Reading an antibody interface on Roseburia BlaI

The surface this antibody Fv comes to cover on the Roseburia regulatory protein BlaI spans parts of helices, short stretches of strand and several loops, including the start of the chain.

Target sequence: MKNIELSACEEMIMTIIWNNEAELDLAAVMTQTNERYHTAWKPQTVSTFLARAKKKGFLASYQKGRYSYYQPLVSKEEYRKMKLLALLTQFYDNDREAMKKDIMA

Starting Fv: VH: EVQLVESGGGLVQPGGSLRLSCAASGFTFSKSMMHWVRQAPGKGLEWVSAIGPFEDETYYADSVKGRFTISRDNSKNTLYLQMNSLRAEDTAVYYCARQLSYSSYTGVLDSVWGQGTLVTVSS VL: DIQMTQSPSSLSASVGDRVTITCQASQDIIDELNWYQQKPGKAPKLLIYDATSLQTGVPSRFSGSGSGTDFTFTISSLQPEDIATYYCQQDLKYPYTFGQGTKVEIK

Folding the sequences together gives this model.
């Protein structure tokens, strides 16, 4: 379901942003993403994924001095519920009890 | 329901100014990327300007740079376009639009357009 | 800037015909292409986003395909209510740009 989900790469950068109390600039997002996920992404790659998340409405940027900072527009909790609902709809035919059984097994 | 309603269009002389407004309802305006798109009579669509959720992120078509200023008031759920130094080629219906993006109101990606406001630049 | 070139500029077809409109980008836009329908006197309406994804509430006779620079919009069986002008639009980079439009009429 392409239109309501982040890509795997976009989820990685969003996870970094959601797990930080302080707002992060591009360099901080890049450094922490590379450390957590053992990647070697360059600034342009990170900027691309940030721009895609912004375009989808999950993220906004603002200027503070010379740097752009990023703020989530959709909370981690809201995104998590959205993902669960998508799974429920696509793979369980909206049968919440079936999904609960799988989670509790 | 999601709505965008433009206002402020009218007849203006070349060199004049107008300010367009776009009132938004039914979605979280403060989280939305917003656009102005225009259409000259009998012609195609032309993108004019965009503004991000934070007011410092703005973009303009080359044809309007330096003359038009996009802005927003998130407390009033209103998008603005200040048009200065108007020319005959600025004559168009001006639409405001919410960029296709996730909406917590609908739970899906959606896109919303207003019905437009006519700006006529004529002697 | 990314130029978008639509073909044809206009067409006439009969009810039930398959209609195909093409759109070419001046550079690779991946799948960042939207198709809009504009009926006379109305605001544009989004039909297809990301080249192939059908917007909620849009009839399944509408479809999109392509990636990179070459894109196609198809109406599998033209209906009387499909009289409109159709636009492609890229949203990869600012300034966003539209094709010149394709006017679709019924014979």
């Amino acid at each position: 379901m392409k239109n309501i989900e982040l890509s795997a790469c976009e989820e990685m950068i969003m996870t970094i942003i959601w797990n930080n109390e302080a707002e992060l600039d591009l360099a901080a997002v890049m450094t922490q993403t590379n450390e957590r996920y053992h990647t070697a992404w360059k600034p342009q790659t990170v900027s691309t994924f940030l721009a895609r998340a912004k375009k989808k409405g999950f993220l906004a940027s603002y200027q503070k001095g010379r740097y752009s900072y990023y703020q989530p527009l959709v909370s981690k909790e809201e995104y998590r519920k959205m993902k669960l609902l998508a799974l429920l709809t696509q793979f369980y035919d909206n049968d919440r009890e079936a999904m609960k059984k799988d989670i509790m097994a | 329901e999601v709505q965008l309603v433009e206002s402020g269009g009218g007849l203006v002389q070349p060199g004049g100014s107008l300010r367009l407004s776009c009132a938004a309802s039914g979605f979280t305006f403060s989280k939305s990327m917003m656009h102005w798109v225009r259409q000259a009579p009998g012609k195609g669509l032309e993108w004019v300007s965009a503004i991000g959720p934070f007011e410092d992120e703005t973009y303009y078509a080359d044809s309007v740079k330096g003359r038009f200023t996009i802005s927003r008031d998130n407390s009033k759920n209103t998008l603005y376009l200040q048009m200065n130094s108007l020319r005959a080629e600025d004559t168009a219906v001006y639409y405001c639009a919410r960029q296709l993006s996730y909406s917590s109101y609908t739970g899906v990606l959606d896109s919303v357009w207003g019905q437009g406001t006519l700006v006529t630049v004529s002697s | 800037d990314i130029q978008m070139t639509q073909s044809p500029s206009s067409l006439s077809a009969s009810v039930g015909d398959r209609v195909t409109i093409t759109c070419q980008a001046s550079q690779d836009i991946i799948d960042e292409l939207n198709w809009y329908q504009q009926k006379p006197g109305k605001a544009p309406k989004l039909l297809i986003y990301d080249a192939t994804s059908l917007q909620t509430g849009v009839p399944s006779r509408f479809s999109g395909s392509g990636s990179g620079t070459d894109f196609t919009f198809t109406i599998s069986s033209l209906q009387p209510e499909d009289i409109a002008t159709y636009y492609c639009q890229q949203d990869l980079k600012y300034p966003y740009t539209f094709g010149q439009g394709t006017k679709v009429e019924i014979k």

Every structure and every effect on binding here comes from computation, not from an experiment. Numbering runs sequentially along each chain. Binder residues are marked heavy-chain or light-chain, and all other residues belong to the target. Each step modifies the best design so far, called the reference, and is compared with it.

Step 1. The starting Fv has no reliable placement on the target, so its residues have no assigned partners. If you try heavy-chain p.Ser101Leu + p.Tyr102Leu + p.Val108Pro, all in CDR-H3, what do you anticipate for binding? Prediction: a decline. The variant also lacks a reliable placement, so contacts cannot explain the result. The starting design remains the reference.

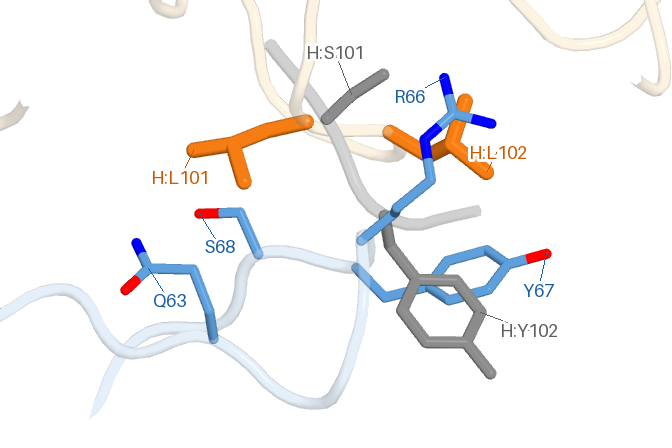
Heavy-chain p.Ser101Leu + p.Tyr102Leu near target Gln63, Arg66, Tyr67 and Ser68, with the old binder laid onto the new pose, old side chains gray, new ones orange and target residues blue. Throughout, dashed lines are the polar contacts of just the one model drawn; the description keeps to bonds found in a majority of the models.

Step 2. Would heavy-chain p.Met33Gln + p.Gln99Phe, in CDR-H1 and CDR-H3 of that same unplaced Fv, strengthen its grip? Prediction: yes, it strengthens binding. The Fv now settles on the target. Heavy-chain Gln33 grazes Lys54 and Lys55, while heavy-chain Phe99 makes no lasting contact. A polar amide may suit these lysines, and the aromatic ring may support the loop, but neither effect is isolated. Both substitutions enter the reference.

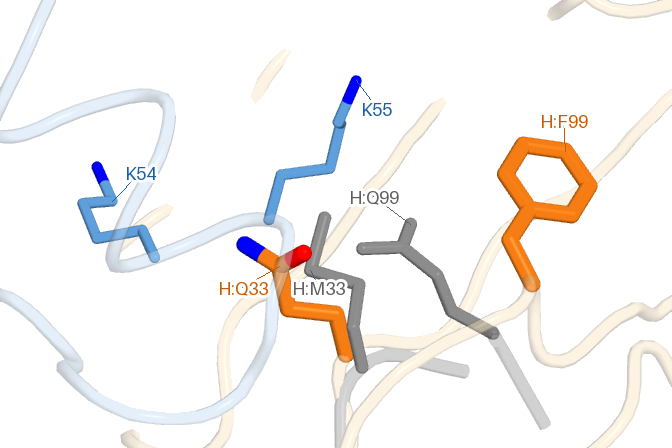
Heavy-chain p.Met33Gln + p.Gln99Phe with target Lys54 and Lys55.

Step 3. Heavy-chain Asp56, in CDR-H2, rests against Tyr62 and Gln63 and hydrogen-bonds to the Gln63 backbone. Light-chain Tyr49, in the framework, lies against Asn3 and hydrogen-bonds to it. Good or bad for binding: heavy-chain p.Asp56Glu + light-chain p.Tyr49Leu? Prediction: neither, and the reference stays. Heavy-chain Glu56 only brushes Tyr62, and light-chain Leu49 lets go of the target. CDR-H3 trades some contacts for others, including a new hydrogen bond from heavy-chain Tyr102 to Glu78. The lost contacts are perhaps dispensable, or offset by these gains.

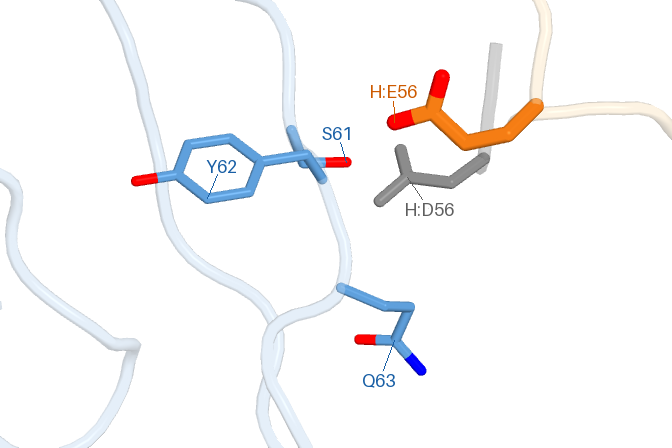
Heavy-chain p.Asp56Glu with target Ser61, Tyr62 and Gln63.

Step 4. Heavy-chain Gln33 skims Lys54 and Lys55, and heavy-chain Gly52 has no stable partner. What is the effect of heavy-chain p.Gln33Glu + p.Gly52Ser? Prediction: negative, and strongly so. The Fv loses its defined placement, and the pair is dropped. An acid beside lysines looks attractive, but burying a charge can be costly, and serine may not fit where glycine does. Either could be responsible.

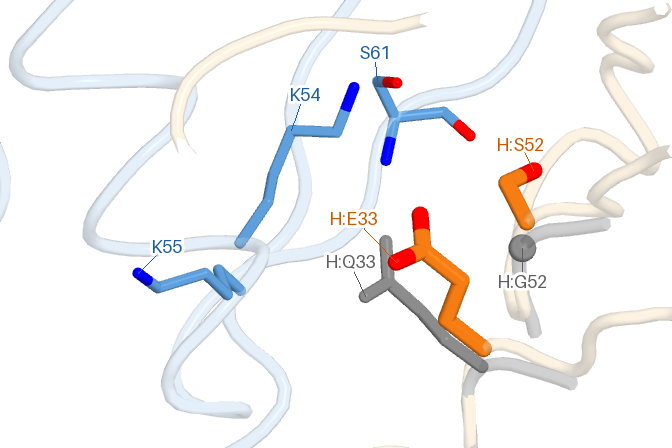
Heavy-chain p.Gln33Glu + p.Gly52Ser laid onto the earlier pose, with target Lys54, Lys55 and Ser61.

Step 5. Heavy-chain Lys31, in CDR-H1, makes only glancing contact with Leu73. Does binding rise after heavy-chain p.Lys31Phe? Prediction: no, it falls sharply. No dependable complex emerges, and the lysine stays. This substitution stands alone, so the loss belongs to it. The faint original contact explains little, although a rigid ring may fit poorly where a flexible, charged chain can reach solvent.

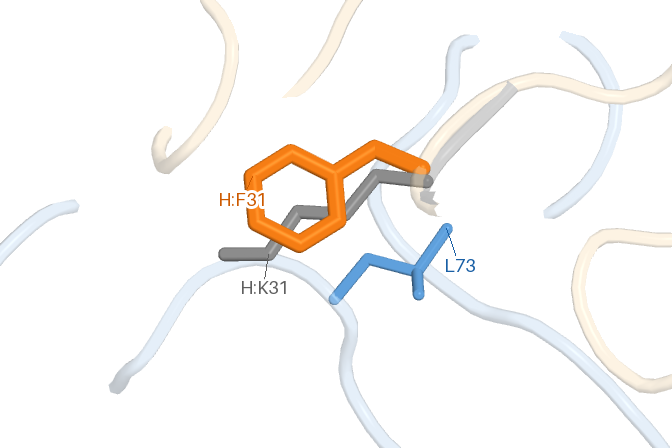
Heavy-chain p.Lys31Phe laid onto the earlier pose, with target Leu73.

Step 6. Heavy-chain Tyr102 nestles against Ile4, Phe58, Val74 and Met82, and its backbone hydrogen-bonds to that of Lys56. Heavy-chain Ser111 has no persistent contact. Is binding preserved, improved or reduced following heavy-chain p.Tyr102Arg + p.Ser111Ala? Prediction: greatly reduced. The placement becomes uncertain, and neither change is kept. Putting a charge in place of a ring among hydrophobic side chains is the likelier cause, though the alanine may contribute.

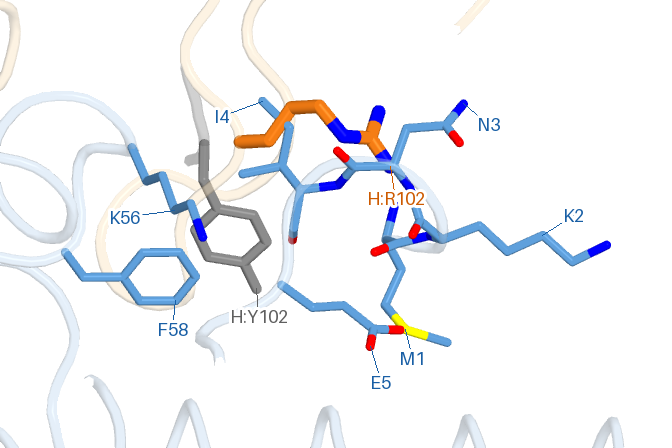
Heavy-chain p.Tyr102Arg laid onto the earlier pose, with target Met1 through Glu5, Lys56 and Phe58.

Step 7. Heavy-chain Ser101 lightly touches Ile4, Lys55, Lys56 and Gly57. Light-chain Asp91, in CDR-L3, lies against Lys55 and forms a salt bridge with it. What would you expect from heavy-chain p.Ser101Thr + light-chain p.Asp91Ser? Prediction: a steep decline. The model no longer places the Fv reliably, and the reference holds. Serine cannot balance the charge of Lys55, which plausibly matters more than the methyl group added by threonine.

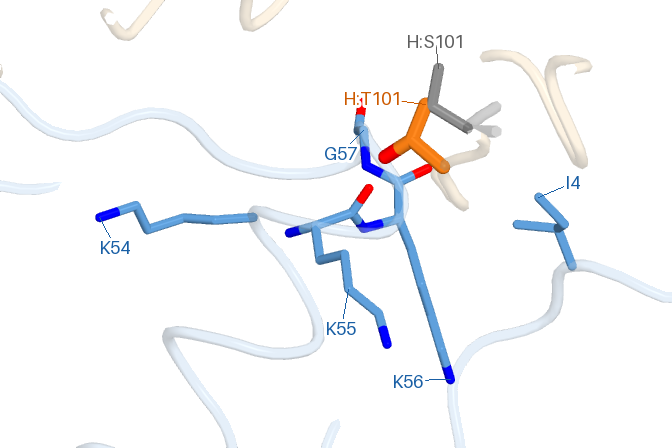
Heavy-chain p.Ser101Thr laid onto the earlier pose, with target Ile4 and Lys54 through Gly57.

Step 8. Heavy-chain Ser104 sits against Glu78, heavy-chain Tyr105 has no regular partner, and light-chain Tyr49 still engages Asn3. Would heavy-chain p.Ser104His + p.Tyr105Glu + light-chain p.Tyr49Asn tighten the hold? Prediction: yes, it tightens. Heavy-chain His104 stays against Glu78, heavy-chain Glu105 remains unengaged, and light-chain Asn49 hydrogen-bonds to Lys2. Heavy-chain Glu57 loses its packing on Ser61. Histidine offers the acidic Glu78 a larger polar surface, which may help, but the credit belongs to the group. All three join the reference.

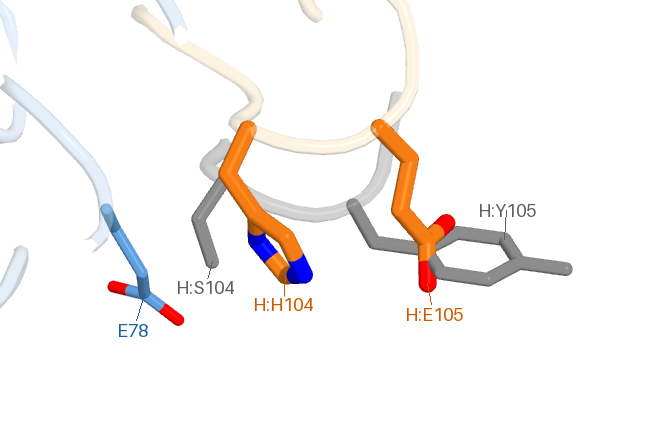
Heavy-chain p.Ser104His + p.Tyr105Glu with target Glu78.

Step 9. Heavy-chain Phe54, in CDR-H2, covers Ala60, Ser61, Tyr62 and Gln71. Light-chain Glu32, in CDR-L1, forms salt bridges with Arg52 and Lys55. Is heavy-chain p.Phe54Gly + light-chain p.Glu32Arg good or bad for binding? Prediction: very bad. The complex loses its definition, and the pair is discarded. Glycine removes the ring from the target's strands, while arginine brings positive charge to a positive helix. Either might suffice.

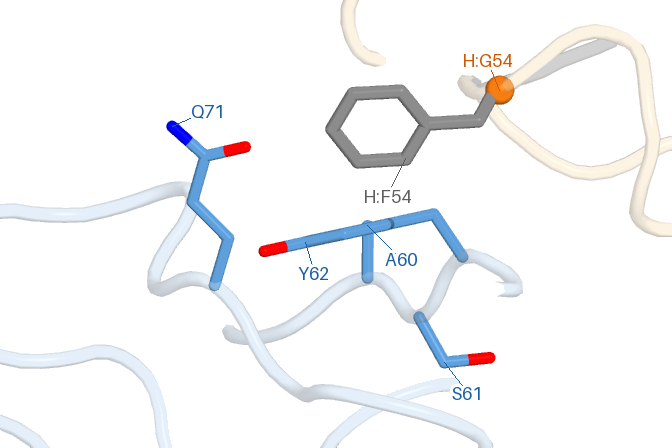
Heavy-chain p.Phe54Gly laid onto the earlier pose, with target Ala60, Ser61, Tyr62 and Gln71.

Step 10. Heavy-chain Phe54 still lies on the strands, and heavy-chain Tyr102 among Ile4, Phe58, Val74 and Met82. What, is the effect of heavy-chain p.Phe54Ile + p.Tyr102Trp? Prediction: negative, by a wide margin. No trustworthy placement remains, so both original rings stay. Hydrophobic character alone seems insufficient: isoleucine is branched where phenylalanine is flat, and tryptophan is bulkier than tyrosine and lacks its hydroxyl.

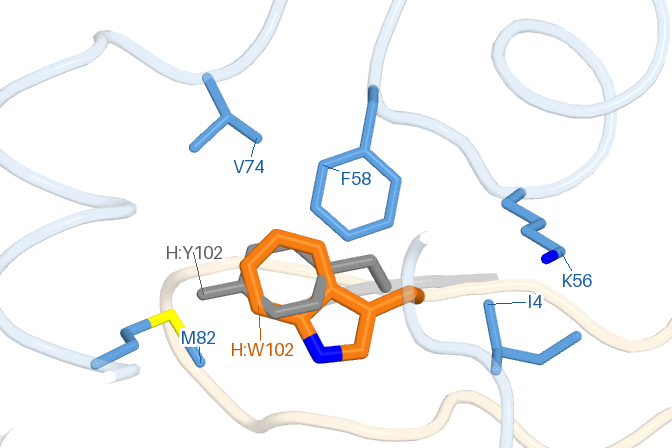
Heavy-chain p.Tyr102Trp with target Ile4, Lys56, Phe58, Val74 and Met82.

Step 11. Heavy-chain Ser101 just reaches Ile4 and Lys55 through Gly57, while heavy-chain His104 leans on Glu78. Does binding go up after heavy-chain p.Ser101Trp + p.His104Lys? Prediction: no, it drops a long way. Heavy-chain Trp101 presses on Lys55, Lys56, Gly57 and Leu73, but heavy-chain Lys104 hardly reaches Glu78 and forms no salt bridge. The large ring may strain the loop, or the histidine may be missed. Added contact need not mean a better design, and the reference is unchanged.

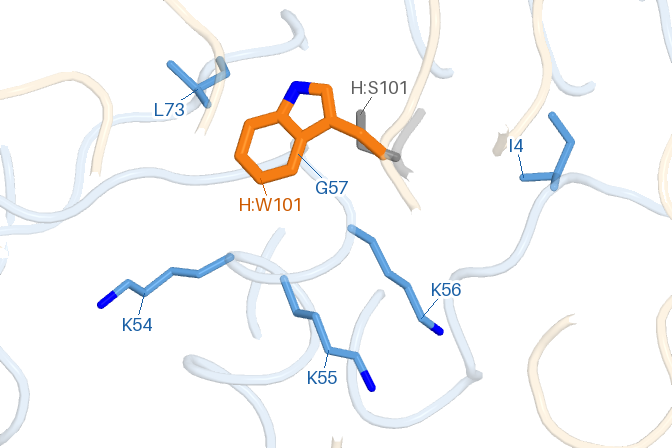
Heavy-chain p.Ser101Trp with target Ile4, Lys54 through Gly57 and Leu73.

Step 12. Heavy-chain Ser111, near the end of CDR-H3, has no sustained contact with the target. Does heavy-chain p.Ser111Thr preserve, improve or reduce binding? Prediction: it improves binding. The threonine does not engage the target either, but light-chain Thr56 gains a hydrogen bond to Asn3. The effect is presumably indirect, perhaps through the seating of the loop against the light chain. This variant becomes the reference.

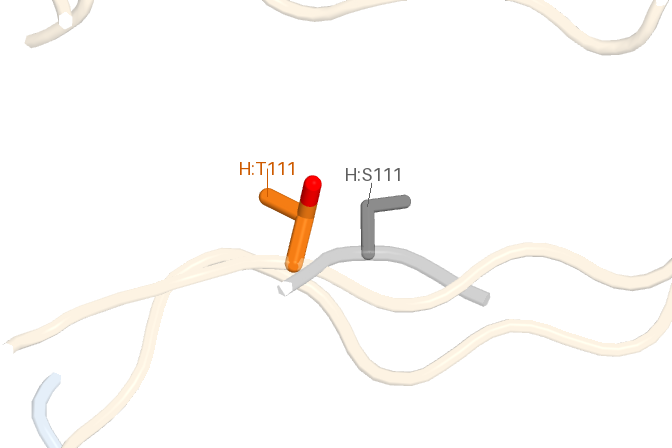
Heavy-chain p.Ser111Thr, with no target residue close enough to draw.

Step 13. Heavy-chain Ser101 now rests on Lys56. Heavy-chain Tyr102 keeps its backbone bond to Lys56, contacts Phe58, Val74, Glu78 and Met82, and hydrogen-bonds to Glu78. Light-chain Glu32 pairs with Arg52 and Lys55. What do you anticipate from heavy-chain p.Ser101Ala + p.Tyr102Leu + light-chain p.Glu32Arg? Prediction: a large decline. The Fv has no settled position, and the set is rejected. Leucine offers neither ring nor hydroxyl, and the charge reversal of step 9 recurs, so there is more than one likely cause.

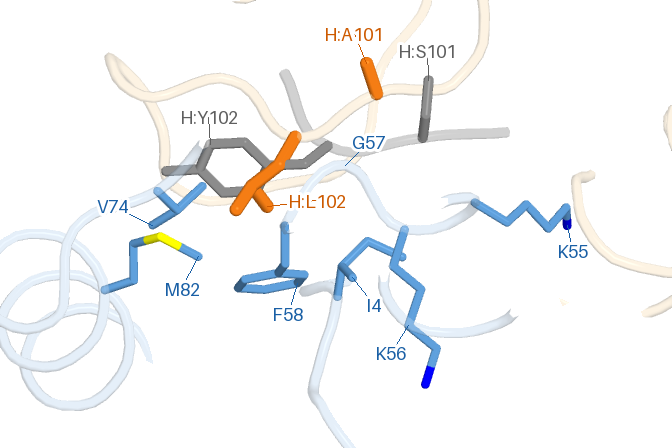
Heavy-chain p.Ser101Ala + p.Tyr102Leu with target Ile4, Lys55 through Phe58, Val74 and Met82.

Step 14. Heavy-chain Ser101 lies against Lys56, and light-chain Ile30 grazes Arg52. Would heavy-chain p.Ser101Pro + light-chain p.Ile30Leu strengthen the grip? Prediction: no, it weakens the grip considerably. Heavy-chain Pro101 only skims Ile4 and Lys56, and light-chain Leu30 brushes Thr48 and Arg52. Light-chain Asp50 gains a salt bridge to Lys55, and heavy-chain Tyr102 shifts its packing from Glu78 to Ile4. Heavy-chain Leu109 leaves Lys56, and light-chain Thr56 loses its bond to Asn3. Proline's constrained backbone may distort CDR-H3. Neither change is retained.

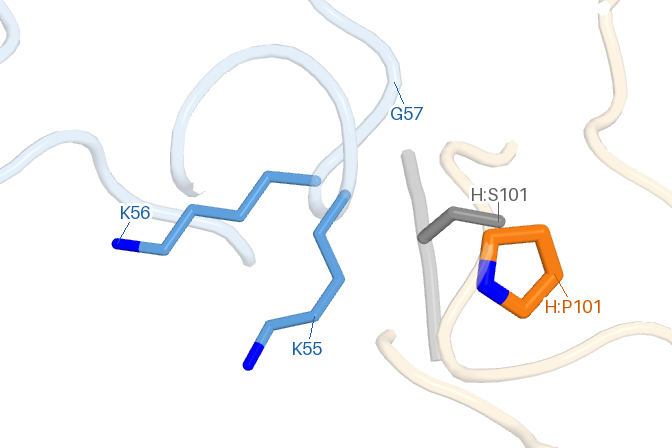
Heavy-chain p.Ser101Pro with target Lys55, Lys56 and Gly57.

Step 15. Heavy-chain Tyr102 spans Phe58, Val74, Glu78 and Met82, while heavy-chain Leu109 fits against Ile4, Lys56 and Phe58. Good or bad: heavy-chain p.Tyr102Arg + p.Leu109Arg? Prediction: bad, and the reference stands. Heavy-chain Arg102 keeps the backbone bond to Lys56 and the contacts with Phe58 and Val74, and it forms a salt bridge with Glu78, but it loses Met82. Heavy-chain Arg109 trades Ile4 and Phe58 for Asn3 and brings its charge close to Lys56. Heavy-chain His104 also loses its hydrogen bond to Glu78. The salt bridge apparently cannot repay the lost hydrophobic contact and the repulsion.

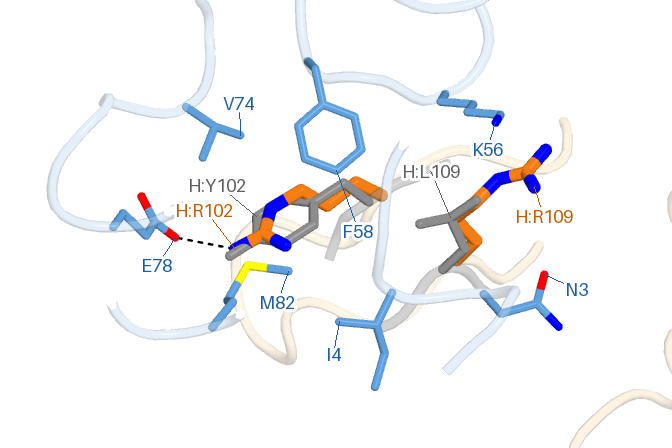
Heavy-chain p.Tyr102Arg + p.Leu109Arg with target Asn3, Ile4, Lys56, Phe58, Val74, Glu78 and Met82.

Step 16. Heavy-chain Ser101 contacts Lys56, light-chain Glu32 pairs with Arg52 and Lys55, and light-chain Leu54 just touches Asn3. What is the effect of heavy-chain p.Ser101Ile + light-chain p.Glu32Asp + p.Leu54Arg? Prediction: neutral, so the reference is retained. Heavy-chain Ile101 lies against Lys56 and Gly57, light-chain Asp32 preserves the salt bridges, and light-chain Arg54 has no lasting partner. Heavy-chain Gln33 gains hydrogen bonds to the backbones of Lys54 and Lys55, while light-chain Thr56 loses its bond to Asn3. Charge seems to matter more than length at light-chain position 32, and heavy-chain position 101 can evidently accept something larger than serine.

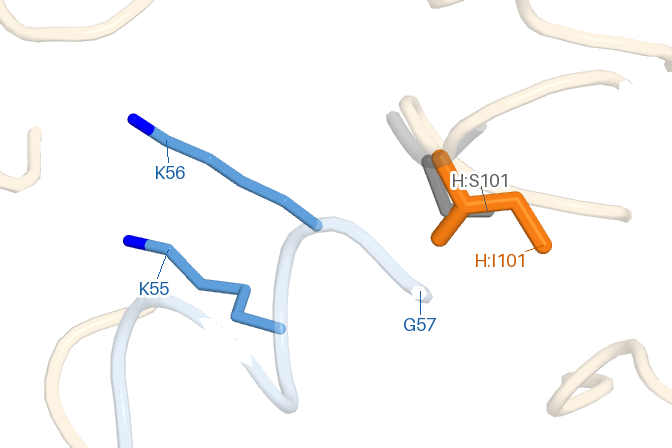
Heavy-chain p.Ser101Ile with target Lys55, Lys56 and Gly57.

The best design is the one from step 12, carrying heavy-chain p.Met33Gln + p.Gln99Phe + p.Ser104His + p.Tyr105Glu + p.Ser111Thr + light-chain p.Tyr49Asn. Its predicted binding is far better than that of the starting Fv, although the modelled interface is only moderately certain.

Final Fv: VH: EVQLVESGGGLVQPGGSLRLSCAASGFTFSKSQMHWVRQAPGKGLEWVSAIGPFEDETYYADSVKGRFTISRDNSKNTLYLQMNSLRAEDTAVYYCARFLSYSHETGVLDTVWGQGTLVTVSS VL: DIQMTQSPSSLSASVGDRVTITCQASQDIIDELNWYQQKPGKAPKLLINDATSLQTGVPSRFSGSGSGTDFTFTISSLQPEDIATYYCQQDLKYPYTFGQGTKVEIK

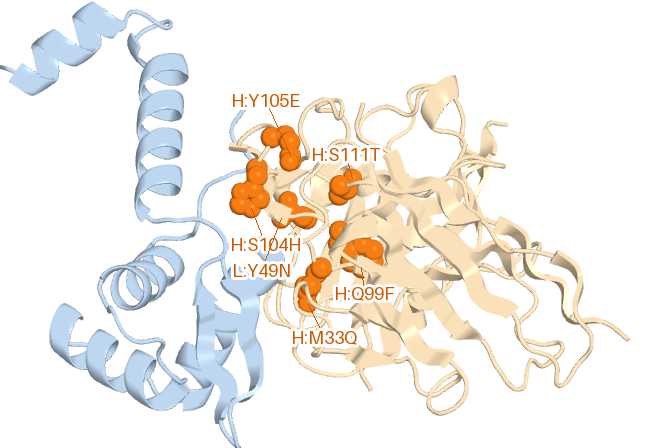
The whole final complex, with the target pale blue, the binder pale orange and side chains that differ from the start as orange spheres.

What does this target want from a binder? The predictions favor acids facing its basic helix: light-chain Asp31 at Arg52, light-chain Glu32 (or aspartate) at Arg52 and Lys55, light-chain Asp91 at Lys55, and heavy-chain Glu57 at Lys54. Over the neighboring hydrophobic patch they favor heavy-chain Tyr102, which covers Phe58, Val74 and Met82 and hydrogen-bonds to Glu78 and the Lys56 backbone, together with heavy-chain Leu109 against Ile4 and Phe58.

Around this core they favor a flat ring, heavy-chain Phe54, on Ala60 and Gln71, and polar partners at the edges: heavy-chain His104 for Glu78, heavy-chain Lys31 for the Leu73 backbone, and light-chain Thr56 for Asn3. Heavy-chain Gln33, Phe99 and Thr111 are worth keeping despite little or no direct contact.

The predictions argue against positive charge facing Arg52, Lys55 or Lys56, against replacing heavy-chain Tyr102 or Phe54, against proline or tryptophan at heavy-chain position 101, and against phenylalanine at heavy-chain position 31. Only the last warning rests on a lone substitution; the others are inferred from changes made together.